# Antibody Fv variants against a STAS domain-containing protein

The target was a STAS domain-containing protein, and the sequence used may represent a single domain of it. The binding site consisted mainly of helical surface and adjoining loops, mixing hydrophobic, polar and charged side chains.

Target sequence: MKIEKTLEGKTLTVKLDGRLDTNTTPKVEEELKEILPGVEDLVLDFGDLKYISSAGLRLILSTQKTMNQQGSLVIRNVNDMVMEIFETTGFDDVLTIE

Starting Fv: VH: EVQLLESGGGLVQPGGSLRLSCAASGFTFSSFNMSWVRQAPGKGLEWVSSIRVKNGSTYYADSVKGRFTISRDNSKNTLYLQMNSLRAEDTAVYYCARININIFDEENAESVWGQGTTVTVSS VL: QAVLTQPASLSASPGASASLTCTLRSGIRVGNKLIYWYQQKPGSPPQYLLRYFDDSAKQQGSGVPSRFSGSKDASANAGILLISGLQSEDEADYYCMILHRKLIVFGGGTKLTVL

Backbone model:
Amino acid sequence: MKIEKTLEGKTLTVKLDGRLDTNTTPKVEEELKEILPGVEDLVLDFGDLKYISSAGLRLILSTQKTMNQQGSLVIRNVNDMVMEIFETTGFDDVLTIE
Amino acid sequence: EVQLLESGGGLVQPGGSLRLSCAASGFTFSSFNMSWVRQAPGKGLEWVSSIRVKNGSTYYADSVKGRFTISRDNSKNTLYLQMNSLRAEDTAVYYCARININIFDEENAESVWGQGTTVTVSS
Amino acid sequence: QAVLTQPASLSASPGASASLTCTLRSGIRVGNKLIYWYQQKPGSPPQYLLRYFDDSAKQQGSGVPSRFSGSKDASANAGILLISGLQSEDEADYYCMILHRKLIVFGGGTKLTVL
């Protein structure tokens, strides 16, 4: 899992490359905890995300809850497979996906 | 206790219309997606239509698209199905259902079904 | 090809286990789906049993005995409903269901006979 972070003003873009699953989620969660304080606009770029498990979905939900308190969360560049997971699990009703 | 009660079924001729109602109680109706599912005599379950909380989006099976309209009145805790241009193949028991697609809402994960209302389309 | 395929019937003895399959169409991966299971007895509406995505995201209906469980068989591209310790009251029709392209899709159902 590669994690790329770009901060421009109040907007943080985090790009995830690989699989967001039980093995990789703890590191992503730790890095988000360190950088989210003070962020108003979070963009998660899924352009290179290959898979998301229930552990990954729980992280995205907790991140949405954090951003509901301090700004916004947008998910970008979701591929057809990850979109299918979002749709079957009800996440497309909860998330802003562009 | 979460309950769903359908009404408005009956005998109608082909080309006719019916409006089904589903009275909901025991939960915050406005917070849940709602669905209609039908079952023809001796056949399996067939999804008909859903209405989602997000943006009020509506979805229809191809077999009913353009003829049926799902709607809800949150102030009356009531789900509706307007059925127009009815055909013999629409003959079924129609169930109102609360089907929760949110994977992490475990408290309300259980689907809830009404007892059904019978629609018979026959000349 | 149907989106979900279930065998039309299955028989098993009291006390045995029944494994009910829900096979997804080629091109739809079972690993990507939240799979719902319902039981229906004659003259009654369907009743929710459980749903399964993976071992960390599953839910069983209140009042549904623990002998009912959900799983997936990735090599068969199928959802599985396992009923262990079969009892005569388990004789019923069983439906699987998924959300596909924002639409709800039911399988054709399996009639389970306990002999």

All structures and binding effects described here were predicted by computation, and none was measured experimentally. Binder residues are labelled heavy-chain or light-chain and numbered sequentially along each chain. Each round applied one edit to the running best, initially the starting Fv.

## 1. Heavy-chain I103->Y

The predicted verdict on heavy-chain I103->Y was neutral. In CDR-H3, isoleucine lay against target T89 and F91 and formed a backbone-to-backbone hydrogen bond with T89. Tyrosine kept both interactions with T89 but lost F91, and some light-chain packing also lapsed. The preserved backbone bond may explain the tolerance. The edit was not kept.

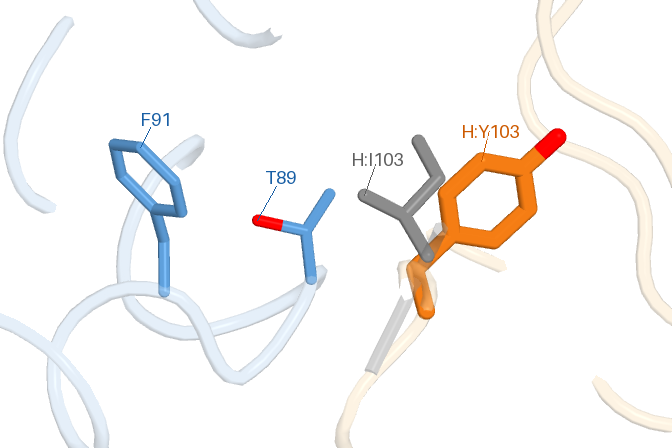
Heavy-chain I103->Y, with the old side chain in gray, the new one in orange, and target T89 and F91 in blue. Dashes in these pictures mark polar contacts in a single prediction; the discussion ignores those that don't recur across predictions.

## 2. Heavy-chain I101->Y

With heavy-chain I101->Y in place, the binder was predicted to match the running best. This CDR-H3 isoleucine packed against target G90, and their backbones shared a hydrogen bond. Tyrosine retained the bond without the packing, suggesting that the packing contributed little. The running best was unchanged.

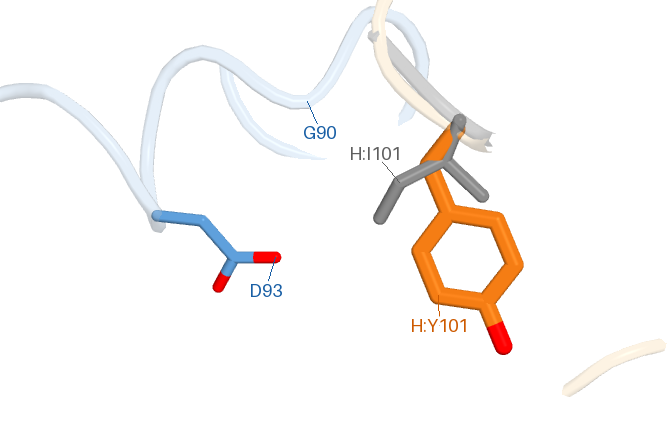
Heavy-chain I101->Y with target G90 and D93.

## 3. Light-chain R101->K

Light-chain R101->K left modelled binding essentially untouched. Arginine and lysine both merely grazed target E87 from CDR-L3, so the exchange preserved a positive charge at a marginal contact. Arginine was retained.

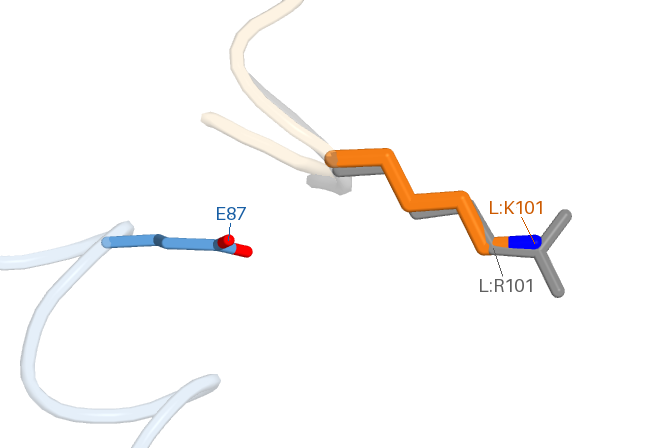
Light-chain R101->K with target E87.

## 4. Light-chain L99->H

When light-chain L99->H was introduced, the computed verdict was no appreciable change. Leucine in CDR-L3 rested against target T88, whereas the more polar histidine only brushed E87 and T88. The leucine contact therefore seemed dispensable, but the edit offered no advantage and was set aside.

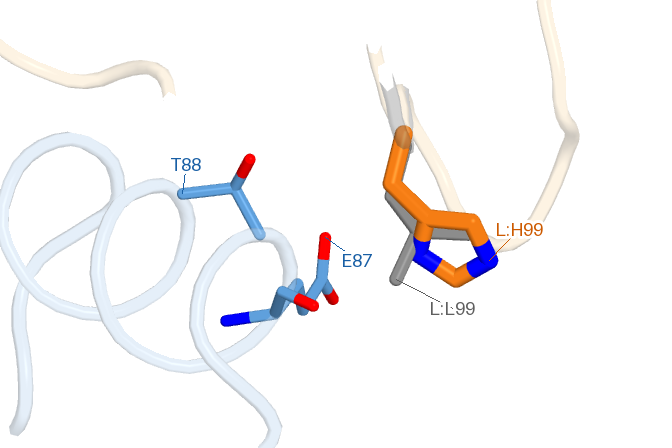
Light-chain L99->H with target E87 and T88.

## 5. Heavy-chain I101->N

Carrying heavy-chain I101->N, the Fv was predicted to be a stronger binder than the running best. Asparagine gave up isoleucine's packing against target G90, kept the backbone bond to it, and added a hydrogen bond to the backbone of target E87. Packing elsewhere against target T88, F91 and D93 was reduced.

Asparagine's short amide side chain is well suited to pairing with exposed backbone groups, such as those near a helix end, and the new bond plausibly outweighed the lost packing. This variant became the running best.

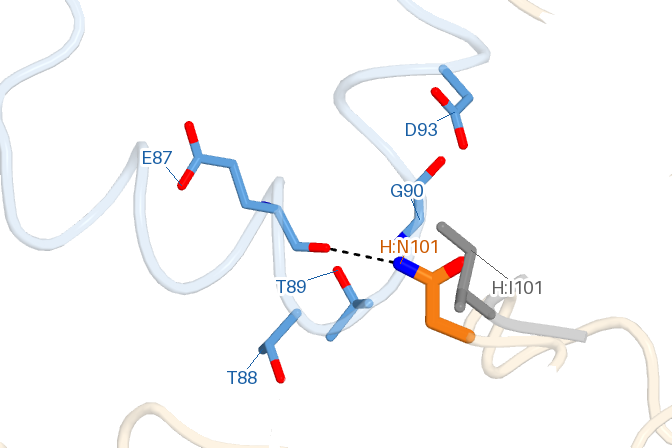
Heavy-chain I101->N with target E87, T88, T89, G90 and D93.

## 6. Light-chain N32->A

Light-chain N32->A, when placed in the running best, shifted predicted binding favorably. The CDR-L1 asparagine had contacted target M81, E84 and I85 and hydrogen-bonded to E84. Alanine kept only the contact with M81, which light-chain R29 now also reached.

The shorter contact list did not itself explain the gain. Possibly a methyl group fitted beside the hydrophobic methionine more easily than an amide that had to shed water. The edit was carried forward.

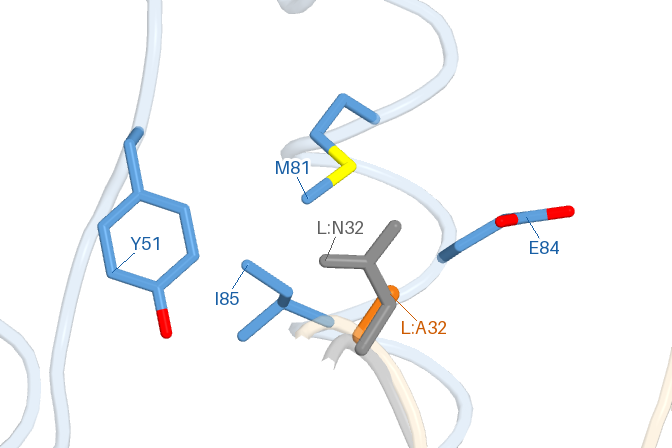
Light-chain N32->A with target Y51, M81, E84 and I85.

## 7. Light-chain K102->T

For light-chain K102->T, the predicted verdict was neutral. Lysine in CDR-L3 made glancing contact with target E87 and D92, while threonine made no persistent contact. A positive charge loosely placed near these acidic residues apparently added little. Lysine stayed in the running best.

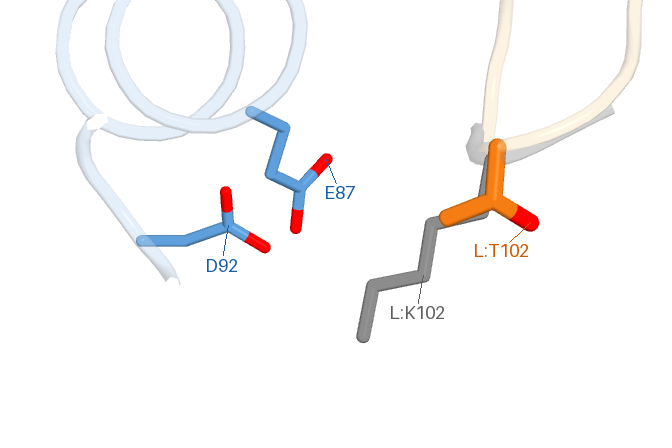
Light-chain K102->T with target E87 and D92.

## 8. Light-chain A32->F

With light-chain A32->F in place, the binder was predicted to underperform the running best. Alanine had packed against target M81 alone, whereas phenylalanine also reached Y51 and I85. Both larger residues examined here thus touched more of the target yet fared worse than alanine, suggesting that bulk interfered with how CDR-L1 settled on this surface. Alanine was retained.

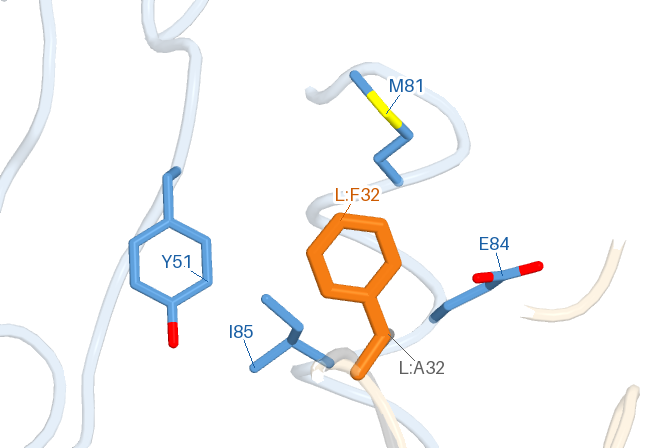
Light-chain A32->F with target Y51, M81, E84 and I85.

## 9. Light-chain G31->R

Making light-chain G31->R left expected binding about the same. Glycine in CDR-L1 lay just within reach of target Y51 and M81. Arginine packed against M81 but brought its positive charge close to target R19, so repulsion may have offset the added contact. The edit was not adopted.

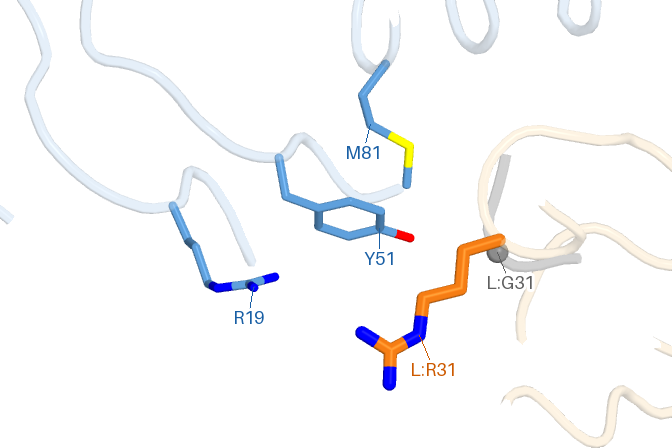
Light-chain G31->R with target R19, Y51 and M81.

## 10. Heavy-chain N101->S

When heavy-chain N101->S was introduced, the computed verdict for binding was impairment. In the running best, asparagine hydrogen-bonded to the backbone of target E87 and lay against T88. Serine only skimmed target T88, T89 and G90. Although also polar, it was probably too short to make the same bond, and asparagine was kept.

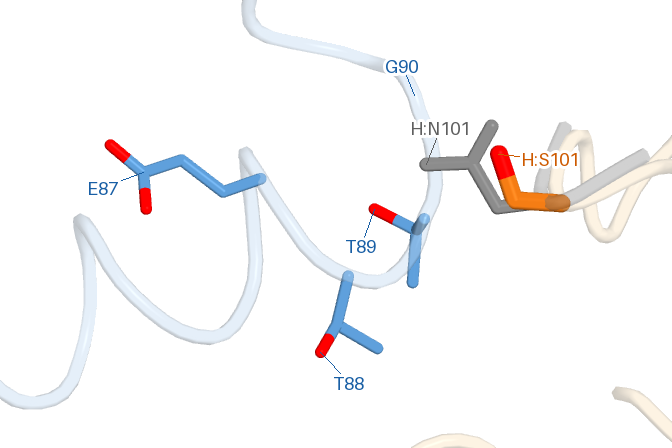
Heavy-chain N101->S with target E87, T88, T89 and G90.

## 11. Heavy-chain N101->I

Carrying heavy-chain N101->I, the Fv was predicted to bind more weakly than the running best. The reversion gave packing and a backbone bond with target G90, but isoleucine's hydrocarbon side chain could not bond to the E87 backbone. Light-chain R29 gained a salt bridge with target E84, and light-chain L99 gained packing against target T88, evidently without compensating. The result agreed with round 5, and the reversion was dropped.

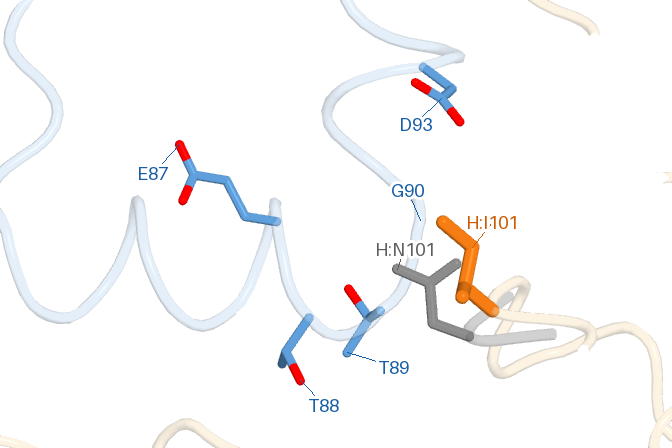
Heavy-chain N101->I with target E87, T88, T89, G90 and D93.

## 12. Light-chain F53->N

Light-chain F53->N, when placed in the running best, shifted modelled binding unfavorably. The CDR-L2 phenylalanine covered target I85 and T89, whereas asparagine made only faint contact with S54 and T89. The smaller, polar side chain probably could not replace the ring against this largely nonpolar patch. Phenylalanine remained.

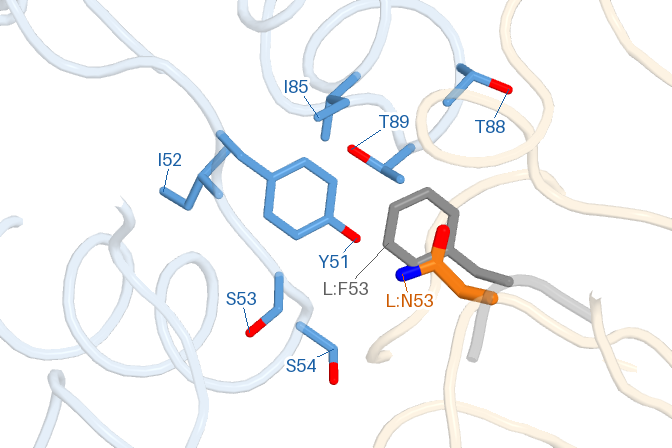
Light-chain F53->N with target residues including S53, S54, I85 and T89.

## 13. Heavy-chain N101->H

The predicted verdict on heavy-chain N101->H was a loss. Histidine lost the bond to the target E87 backbone and the packing against T88, leaving slight contacts with T88, T89 and G90. Its ring can donate hydrogen bonds, so this result, like that for serine, suggested that asparagine's reach and geometry mattered more than polarity alone. The running best stood.

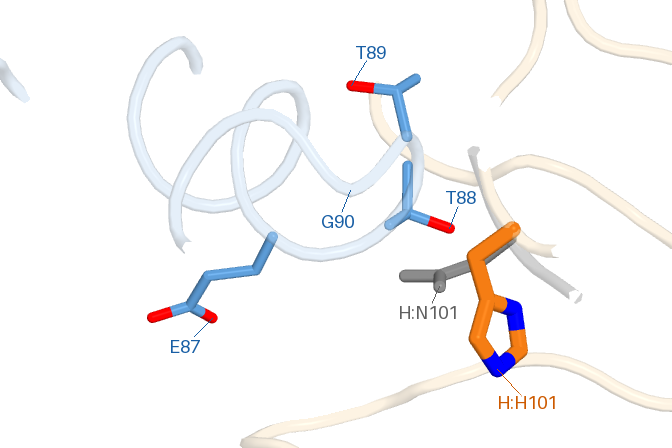
Heavy-chain N101->H with target E87, T88, T89 and G90.

## 14. Light-chain K33->Y

With light-chain K33->Y in place, the binder was predicted to outbind the running best. This CDR-L1 lysine had formed a salt bridge with target E84 in the starting Fv, but by this round it only grazed E84 and T88. Tyrosine packed against E84. In addition, light-chain F53 gained contact with target S53 and the light-chain R101 backbone hydrogen-bonded to target E84, while light-chain R29 lost its packing against target M81.

A rigid ring may have offered a steadier surface than the flexible lysine and helped seat the neighboring loops. The edit was carried forward.

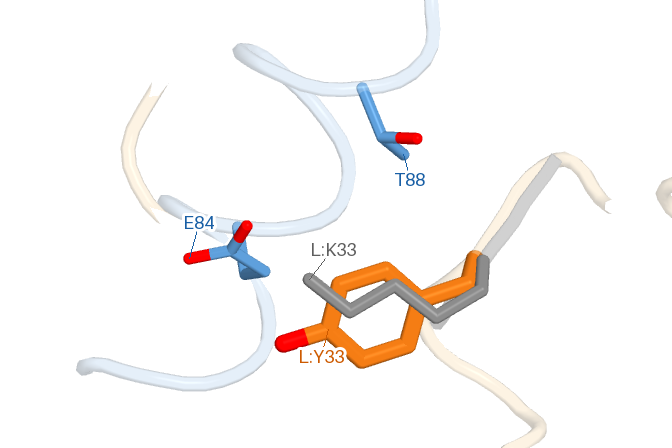
Light-chain K33->Y with target E84 and T88.

## 15. Light-chain I28->L

Light-chain I28->L left predicted binding effectively untouched. Neither residue made lasting contact with the target from this CDR-L1 position, consistent with a conservative exchange outside the interface. Isoleucine was retained.

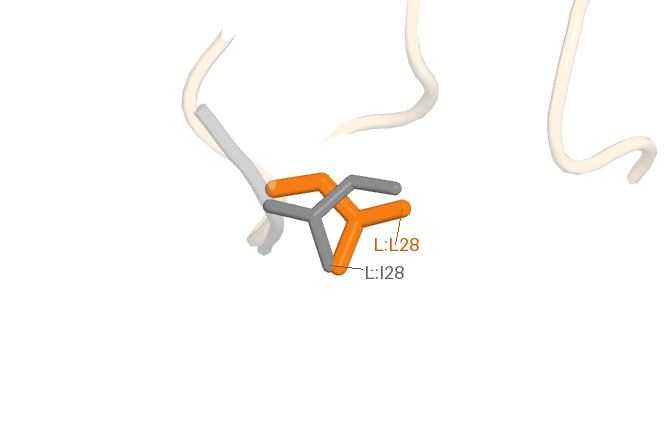
Light-chain I28->L, with no target residue near enough to be drawn.

## The overall best design

The best design combined heavy-chain I101->N with light-chain N32->A/K33->Y. It was predicted to bind far better than the starting Fv, and its interface was modelled with confidence.

Final Fv: VH: EVQLLESGGGLVQPGGSLRLSCAASGFTFSSFNMSWVRQAPGKGLEWVSSIRVKNGSTYYADSVKGRFTISRDNSKNTLYLQMNSLRAEDTAVYYCARINNNIFDEENAESVWGQGTTVTVSS VL: QAVLTQPASLSASPGASASLTCTLRSGIRVGAYLIYWYQQKPGSPPQYLLRYFDDSAKQQGSGVPSRFSGSKDASANAGILLISGLQSEDEADYYCMILHRKLIVFGGGTKLTVL

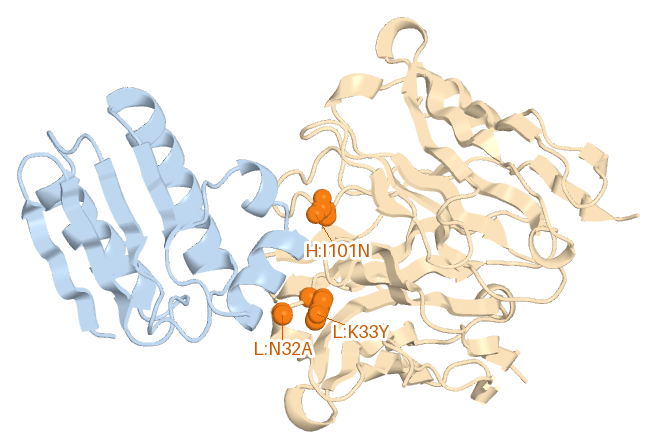
The final complex, with the target in pale blue, the binder in pale orange, and side chains that differ from the start as orange spheres.

## What this target wants from a binder

The predictions favored asparagine at heavy-chain position 101, where it bonded to the target E87 backbone. In the light chain, they favored a small alanine at position 32 beside target M81, tyrosine at 33 against target E84, and phenylalanine at 53 over target I85 and T89.

Other contacts carried the modelled interface but were never edited, so their individual worth remained untested. Basic heavy-chain R52 and K54 engaged acidic target D92 and D93, and aromatic heavy-chain F104 lay against target L57, R58 and F91. Light-chain D54 hydrogen-bonded to target S54, while the backbones of light-chain L34 and S56 bonded to target T88 and R58, respectively.

The predictions argued against isoleucine, serine or histidine at heavy-chain 101, where tyrosine was also no better than isoleucine. They likewise disfavored the larger asparagine and phenylalanine at light-chain 32, and a small polar replacement for the ring at light-chain 53. Overall, they favored side chains whose size and hydrogen-bonding geometry fitted the local surface over those that simply touched more of it.